The target is a lipocalin-like domain-containing protein from Bacteroidota.

Target sequence: MRKCIAILVVSLMLSSCAKVSKEDLSLLNGYWQIEKVVLADGTDKDYSANTSYDYFEIKGTSGFRQKVMPQYDGSFLTNTVKESFTVVFSDEVPRMDYKTDFAKWSEQLETLDKNHLVVKNSANIEYHYKKAAPINLLGDGKATK

Starting binder sequence: NEFDFFDAFEEEMEDMDEDDLRRMLMEMQLYLQWAEGDPNYDPAVIKQVKEAIRMAKRKLREMSQ

Predicted starting complex, target first:
């Protein structure tokens, strides 16, 4: 009597610990949600229930971030501010330099892959984002008034 | 740094008329409302925006005399 052996080869997902490169930057394009904040002392705050999104658009090393809140009718609300940024590769960890007409700040770009974005501010606070589902489920992504 | 930024911001306001300044103030106030309700805004950024709002309000008062 032959036993049927189902060999399920589960490939271990190779997590890349490599530094973010210029070629990775196009992965920023699209919608992201904050999922947790890691404080400087290493404690976590979970924000997986947050309903707002961060929209990123980048071309080359320059782009913008904008806060958006999808609505039931497929439109979205925004604060209308585009936070311009440039990614600088002068250090071992790339830096995102943000500017608006009324604020300026920087974050270290620690992790960027298809599903995860991690940045760290100058106070050593980490912001962990997950990639959001394609926005078409929430409308065309255009701002209303 | 943040202090150099505010010197540049004050100079920028000197080139605005009252309508432009009121529009920027409304934009900053909306931004702050979103930022204070969102977990991913650095407290230092929130402080910068609050300072900019105060500066804009002061400039508007000076314009209205």
């Amino acid at each position: 009597m032959r036993k049927c052996i189902a060999i399920l080869v589960v490939s271990l997902m190779l997590s890349s610990c490599a530094k973010v490169s210029k070629e990775d930057l196009s992965l920023l394009n699209g919608y992201w949600q904050i999922e947790k904040v890691v404080l400087a002392d290493g404690t976590d705050k979970d924000y997986s229930a947050n309903t707002s999104y961060d929209y990123f658009e980048i071309k080359g090393t320059s782009g913008f971030r904008q806060k958006v809140m999808p609505q039931y009718d497929g439109s979205f609300l925004t604060n209308t501010v585009k936070e311009s940024f440039t990614v600088v590769f002068s250090d071992e960890v790339p830096r995102m330099d943000y500017k608006t007409d009324f604020a300026k700040w920087s974050e270290q770009l620690e992790t960027l892959d298809k599903n995860h974005l991690v940045v760290k501010n100058s106070a050593n606070i980490e912001y962990h984002y997950k990639k959001a589902a394609p926005i078409n489920l929430l409308g065309d992504g255009k701002a209303t008034k | 740094n943040e202090f150099d930024f505010f010197d540049a911001f004050e100079e920028e306001m000197e080139d605005m008329d009252e309508d432009d300044l009121r529009r920027m103030l409304m934009e900053m106030q909306l931004y702050l409302q979103w930022a204070e309700g969102d977990p991913n805004y650095d407290p230092a950024v929130i402080k910068q925006v609050k300072e900019a709002i105060r500066m804009a309000k002061r400039k508007l008062r000076e314009m209205s005399q």

All structures and outcomes here are predictions from a model, and none has been checked by experiment.

## Trial 1: positions 12 and 40

The binder swaps Glu12→Leu and Asn40→Asp are together computed to be favorable. In helix 1, Glu12 lies near the target's Asp101, a pairing of like charges, whereas leucine simply rests against that residue. In the loop between helices 2 and 3, Asn40 hydrogen-bonds to the target's Asp54, Lys67 and Tyr129. Aspartate keeps the Tyr129 bond and forms a salt bridge with Lys67, though it brings a negative charge close to Asp54. Relieved repulsion and the new ion pair could both contribute, and their shares cannot be separated. This design becomes the parent, the best so far and the base for further swaps.

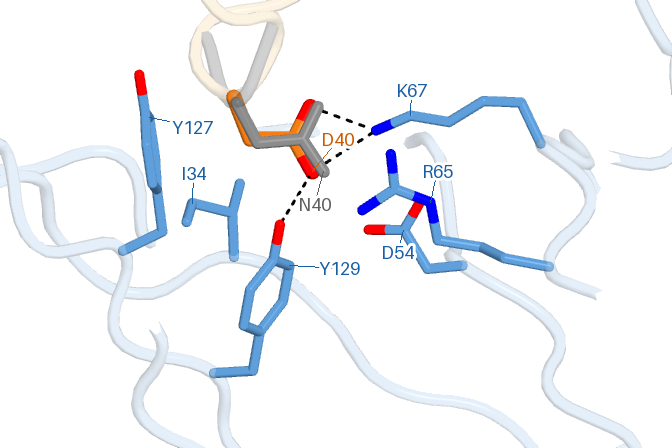
Asn40→Asp near the target's Asp54, Lys67, Tyr127 and Tyr129, with the old side chain gray, the new one orange and target residues blue. Only one of the repeated predictions is pictured each time, with dashes for its possible hydrogen bonds; the text counts only contacts that most of the models share.

## Trial 2: position 31

Tyr31→Gln makes the binder much less likely to bind, by the model. From helix 2, the tyrosine lies against the target's Val81, Glu83 and Phe102 and hydrogen-bonds to Glu83. Glutamine still reaches Val81 and Phe102 but loses Glu83 entirely. The site seems to suit a ring that covers nonpolar surface while holding a hydroxyl out to the carboxylate. The parent keeps Tyr31.

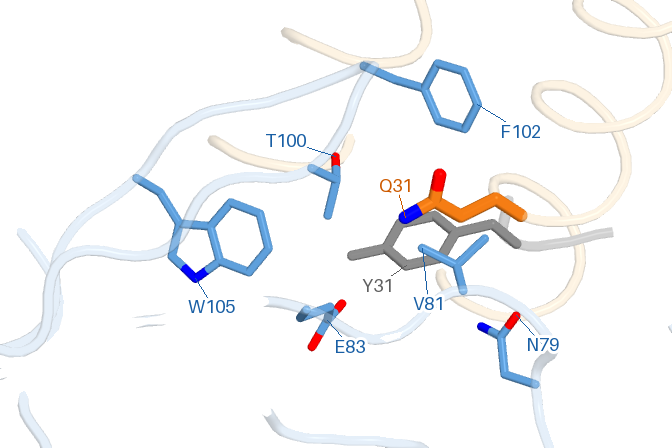
Tyr31→Gln with the target's Val81, Glu83 and Phe102.

## Trial 3: positions 9 and 28

With Phe9→Tyr and Met28→Lys, the design is far inferior by the score. In the parent, Phe9 of helix 1 and Met28 of helix 2 both touch the target's Phe102, and Phe9 also meets Asp101. The variant cannot be placed reliably on the target, so its contacts are unknown. A hydroxyl and a charge may be costly in this nonpolar cluster, but neither swap can be singled out. Both are dropped.

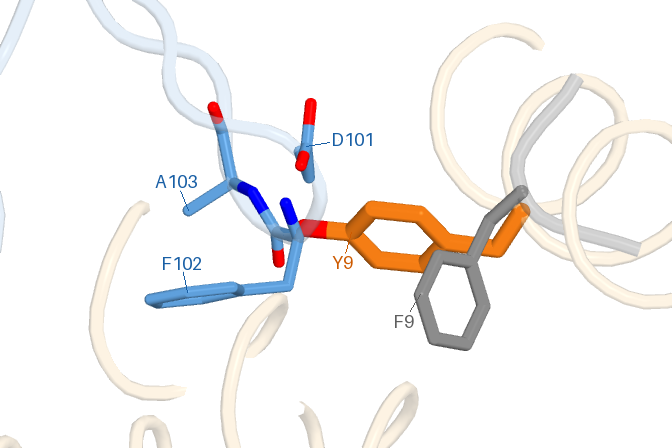
Phe9→Tyr, with the variant overlaid on the parent's pose, beside the target's Asp101, Phe102 and Ala103.

## Trial 4: positions 5 and 45

The pair Phe5→Gln and Val45→Phe is expected to reduce affinity. Phe5, in helix 1, covers the target's Phe102, Ala103 and Lys104. Glutamine retains only Lys104, hydrogen-bonding to its backbone. In helix 3, phenylalanine keeps Val45's contact with the target's Trp105 and adds Ala103. Lost nonpolar cover over Phe102 or crowding by the new ring could outweigh these gains. The parent is unchanged.

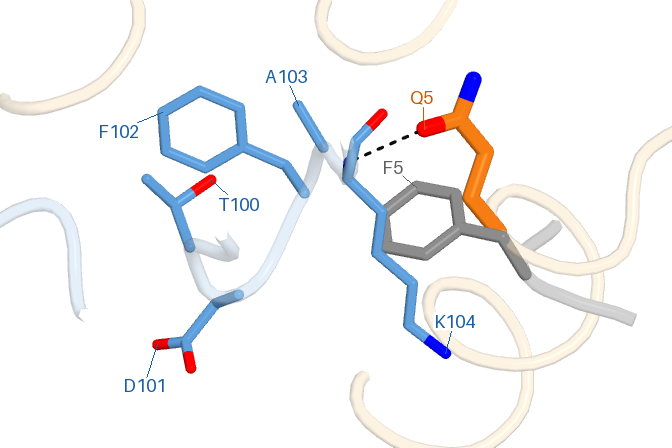
Phe5→Gln beside the target's Phe102, Ala103 and Lys104.

## Trial 5: position 48

Gln48→Ala gives a binder predicted to bind much more weakly. The glutamine, in helix 3, leans on the target's Ala103 and hydrogen-bonds to the backbone of Lys104. Alanine is too short for either and makes no lasting contact. The binder's Phe5 also loses touch with Lys104, suggesting that the glutamine helps hold this edge of the interface in place. Gln48 stays.

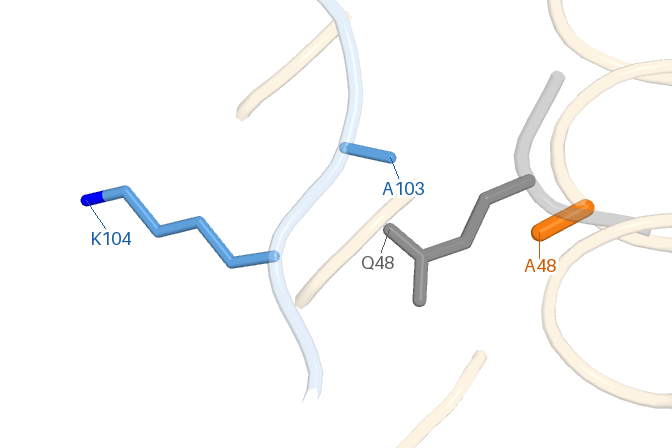
Gln48→Ala next to the target's Ala103 and Lys104.

## Trial 6: positions 12 and 30

Combining Leu12→Gly with Leu30→Ala is computed to be unfavorable. Glycine gives up Leu12's contact with the target's Asp101, and alanine in helix 2 only grazes the target's Asn79, against which Leu30 sits. Both swaps remove packing surface, and glycine may also loosen helix 1. The parent retains both leucines.

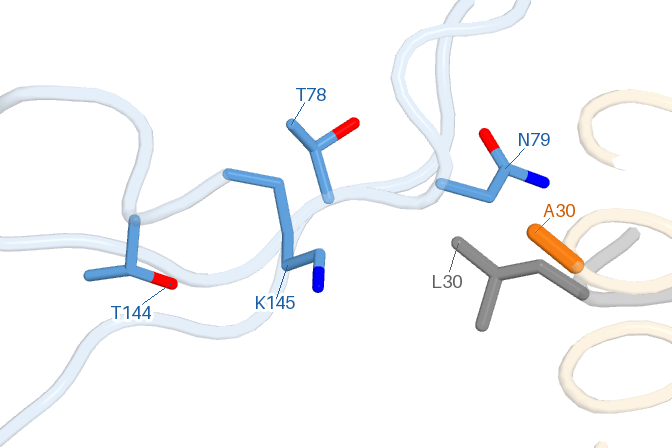
Leu30→Ala near the target's Thr78 and Asn79.

## Trial 7: positions 30 and 38

Leu30→Phe and Asp38→Phe are expected to reduce affinity sharply. Despite its size, Phe30 does not keep the leucine's contact with the target's Asn79. In the binder's loop, Asp38 hydrogen-bonds to the target's Ser52 and forms a salt bridge with Lys67. Phenylalanine lies against both, and against Met69, but can make neither polar interaction. That is plausibly a poor trade beside a lysine, although the change at position 30 may share the cost. Neither swap is kept.

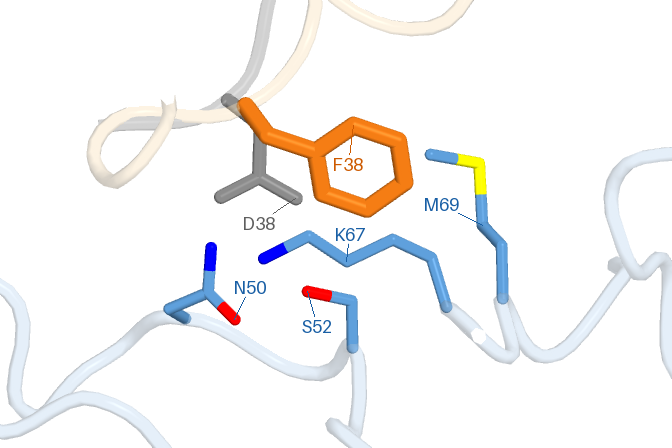
Asp38→Phe among the target's Ser52, Lys67 and Met69.

## Trial 8: position 28

By the model, the Met28→Gln variant is less likely to bind. Both side chains touch the target's Phe102, but the surroundings shift: the binder's Met24 and Ala52 come into contact with that ring, while Phe9 and Leu12 leave the target's Asp101. A polar amide is probably a poorer neighbor for an aromatic ring than methionine's nonpolar chain. Met28 remains.

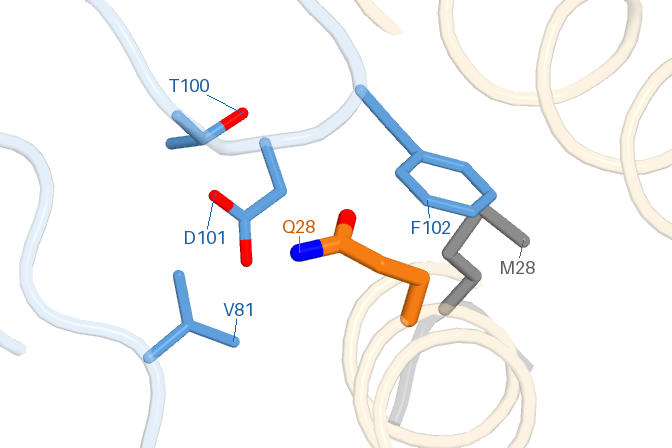
Met28→Gln with the target's Val81, Asp101 and Phe102.

## Trial 9: position 49

Val49→Tyr is inferior by the score. The valine, in helix 3, contacts the target's Phe102. Tyrosine keeps that contact, reaches Ala103 and hydrogen-bonds to Thr100. However, the binder's Phe5 loses the target's Ala103 and Lys104, and Phe9 loses Asp101. The bulky ring may gain its contacts by displacing helix 1. The swap is set aside.

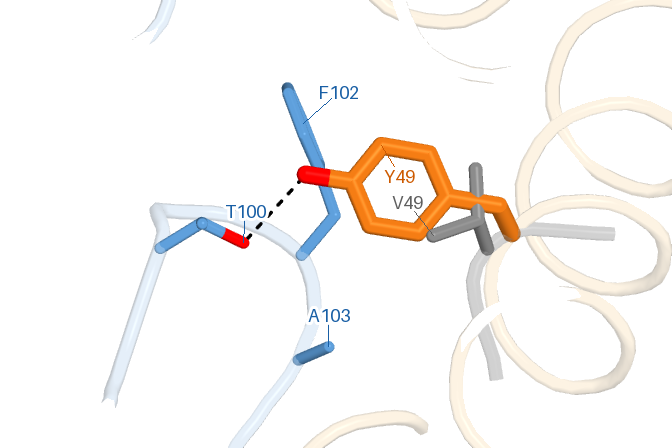
Val49→Tyr beside the target's Thr100, Phe102 and Ala103.

## Trial 10: positions 31 and 42

A binder carrying Tyr31→Thr and Asp42→Leu is predicted to bind far more weakly. Threonine touches only the target's Phe102, giving up Val81 and the hydrogen bond to Glu83. In the loop, leucine stays against the target's Asn121 but cannot hydrogen-bond to it as Asp42 does. The result agrees with trial 2 on the value of Tyr31, though Leu42 may contribute as well. The parent stands.

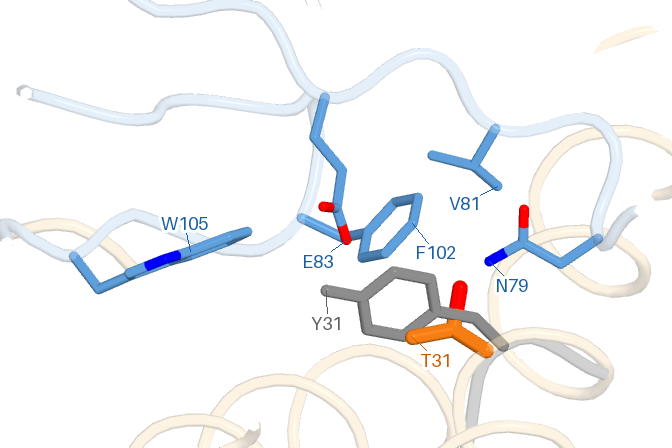
Tyr31→Thr with the target's Val81, Glu83 and Phe102.

## Trial 11: position 9

Phe9→Met is computed to be unfavorable. Methionine holds on to the target's Phe102 but not Asp101, which the binder's Leu12 also leaves as Met24 moves in. Since both side chains are nonpolar, shape is the likelier explanation: a flat, rigid ring may fill this space better than a flexible chain. Phe9 is retained.

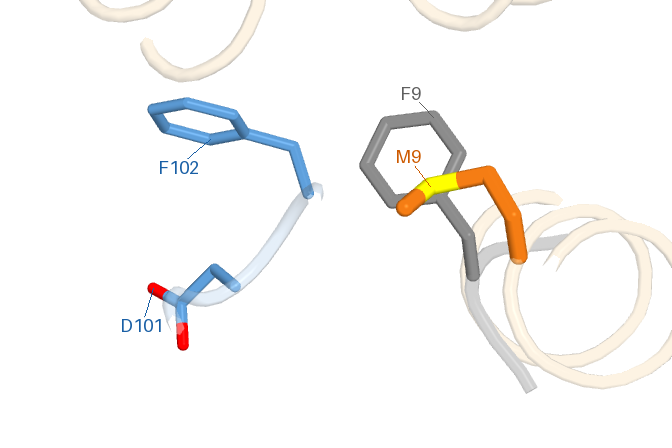
Phe9→Met next to the target's Asp101 and Phe102.

## Trial 12: position 48

The model expects Gln48→Arg to reduce affinity. Arginine preserves the hydrogen bond to the backbone of the target's Lys104 but no longer rests on Ala103. The setback is smaller than with alanine, which loses both. This suggests that the backbone bond matters and that glutamine's closer fit adds to it. The parent keeps glutamine.

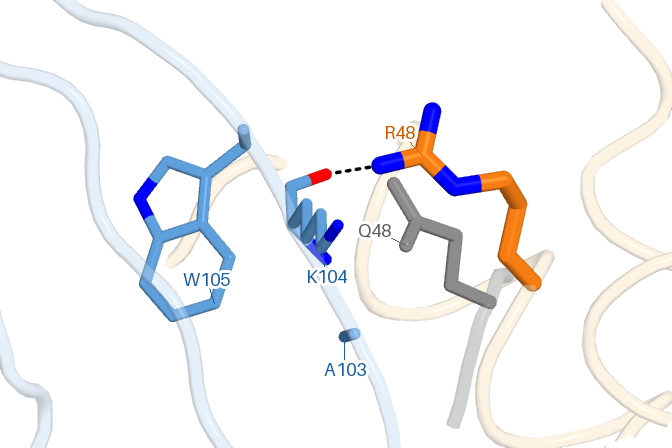
Gln48→Arg near the target's Ala103, Lys104 and Trp105.

## Trial 13: position 5

With Phe5→Leu, the binder is predicted to bind more tightly. Leucine keeps the target's Phe102 and Ala103 and gives up Lys104. Nearby, the binder's Met24 replaces Phe9 against the target's Asp101. The contacts alone do not explain the gain. A smaller nonpolar side chain may settle more easily here while still covering Phe102, which the glutamine of trial 4 does not. This design becomes the parent.

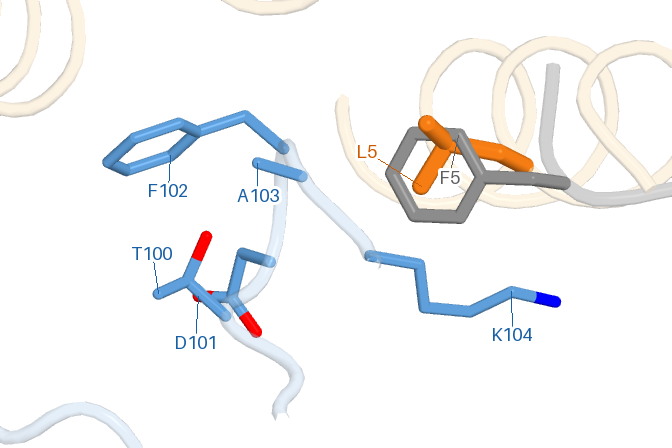
Phe5→Leu beside the target's Phe102, Ala103 and Lys104.

## Trial 14: positions 24 and 41

Met24→Tyr together with Tyr41→Lys is inferior by the score. In helix 2, tyrosine keeps Met24's contact with the target's Asp101 and adds Phe102. In the loop, Tyr41 lies against the target's Lys67 and Glu83 and hydrogen-bonds to Glu83. Lysine loses all of this, leaving a bond from its own backbone to the target's Tyr127. Its charge may be unwelcome near the target's Arg65 and Lys67, but Tyr24 cannot be ruled out as a cause. Both swaps are discarded.

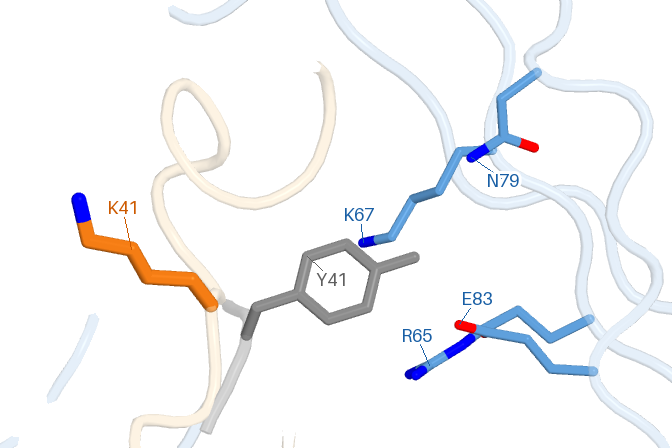
Tyr41→Lys with the target's Arg65, Lys67 and Glu83.

## Trial 15: positions 8 and 28

Ala8→Glu and Met28→Gly leave the design much less likely to bind, by the model. Ala8, in helix 1, has no regular partner on the target, and glutamate creates a salt bridge to the target's Lys104. Glycine, however, hardly reaches the target's Phe102, which Met28 touches. A gap beside that ring and a less stable helix 2 could outweigh the ion pair, whose own effect is unknown. The parent is unchanged.

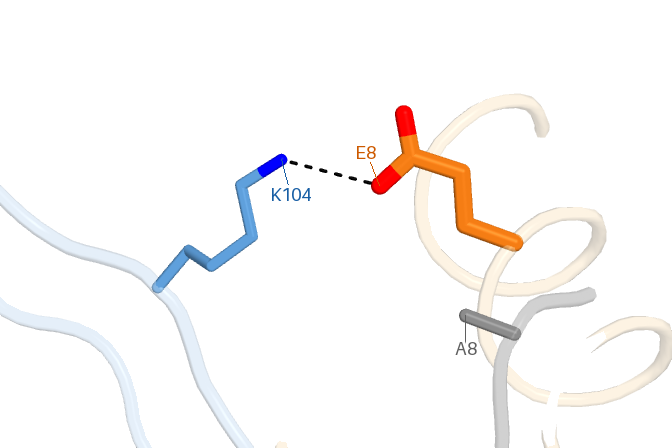
Ala8→Glu next to the target's Lys104.

## Trial 16: positions 27 and 41

The combination of Glu27→Ile and Tyr41→Ser is computed to be strongly unfavorable. In the parent, Glu27 of helix 2 rests on the target's Val81, and Tyr41 spans the target's Lys67 and Glu83. The variant has no trustworthy placement, so new contacts cannot be read. Serine is probably too short to stand in for tyrosine, though isoleucine could also disturb the fit. Neither is carried forward.

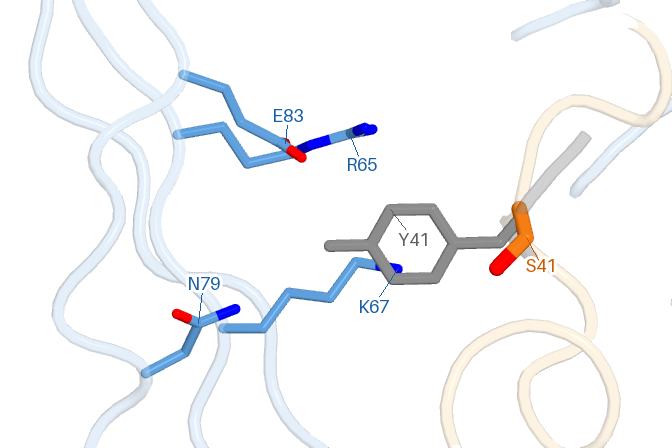
Tyr41→Ser near the target's Arg65, Lys67 and Glu83.

## Trial 17: position 49

Weaker binding is predicted for Val49→Ala. Alanine still touches the target's Phe102, now joined by the binder's Ala52, but offers less nonpolar surface than valine. With tyrosine also unfavorable here, the position appears to suit an intermediate size. Val49 stays.

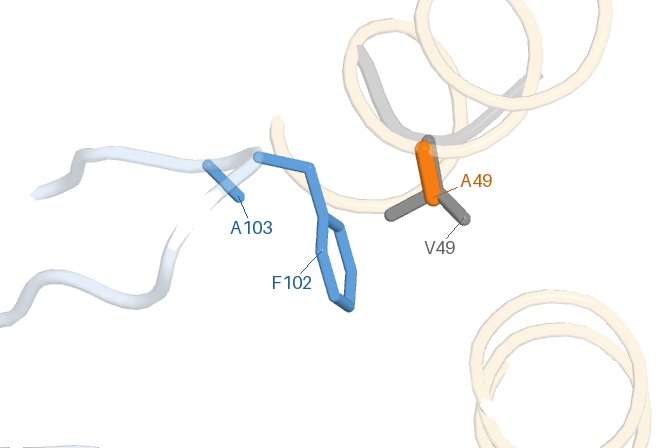
Val49→Ala beside the target's Phe102 and Ala103.

## Trial 18: position 51

Glu51→Leu is expected to reduce affinity greatly. Neither side chain, in helix 3, makes a stable contact with the target. Elsewhere the binder's Leu5 loses the target's Ala103 and Met24 loses Asp101, but these shifts do not account for so large an effect. The glutamate may support the binder's own fold or charge balance. The parent keeps it.

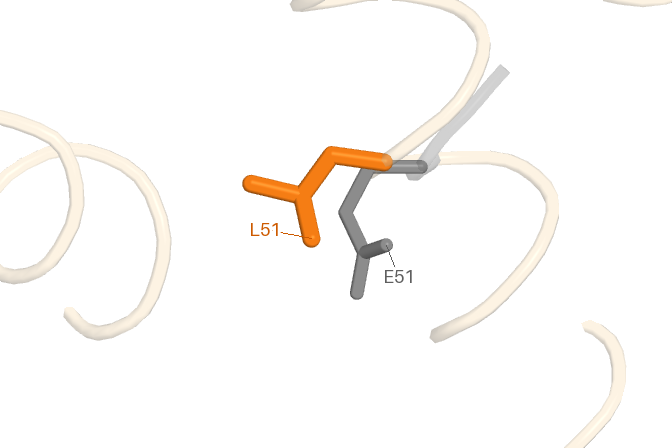
Glu51→Leu, with no target residue near enough to be drawn.

## The best design

The best design is the parent from trial 13, carrying Phe5→Leu, Glu12→Leu and Asn40→Asp. It is far superior to the starting binder by the score, and its interface is modelled with confidence.

Final binder sequence: NEFDLFDAFEELMEDMDEDDLRRMLMEMQLYLQWAEGDPDYDPAVIKQVKEAIRMAKRKLREMSQ

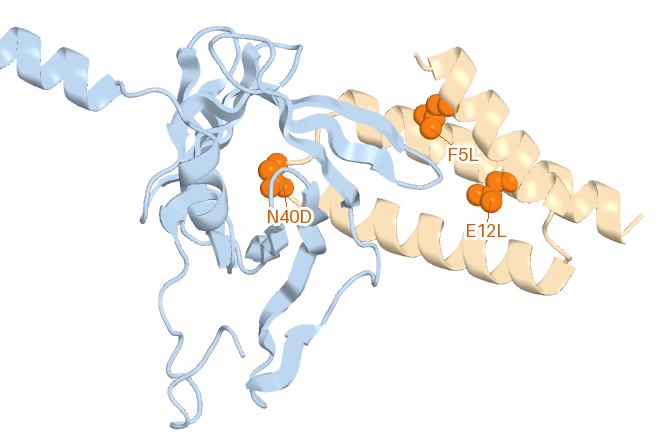
The whole final complex, with the target pale blue, the binder pale orange and the side chains that differ from the start as orange spheres.

## What the predictions favor

Around the target's Phe102, the predictions favor a close-fitting nonpolar cluster on the binder: leucine at 5, phenylalanine at 9, methionine at 28 and valine at 49. Fit seems to count for more than bulk. Tyr31 joins this cluster and bonds to the target's Glu83, while Gln48 bonds to the backbone of the target's Lys104. Single swaps support each of these choices.

Around the target's Lys67, the favored design offers two carboxylates, Asp38 and Asp40, along with the ring of Tyr41, and it sets uncharged Leu12 beside the target's Asp101. The evidence for these comes only from paired swaps. The binder's Trp34, against the target's Lys67 to Met69 and Leu77 to Asn79, and Pro39, against the target's Ile34, Tyr47 and Asn50, also carry the interface but are never varied.

The predictions argue against polar side chains or glycine in place of the nonpolar residues around Phe102, a large ring or alanine at binder position 49, and losing the hydrogen bonds of Tyr31 or Gln48. They also favor keeping the binder's Glu51, even though it makes no steady contact with the target.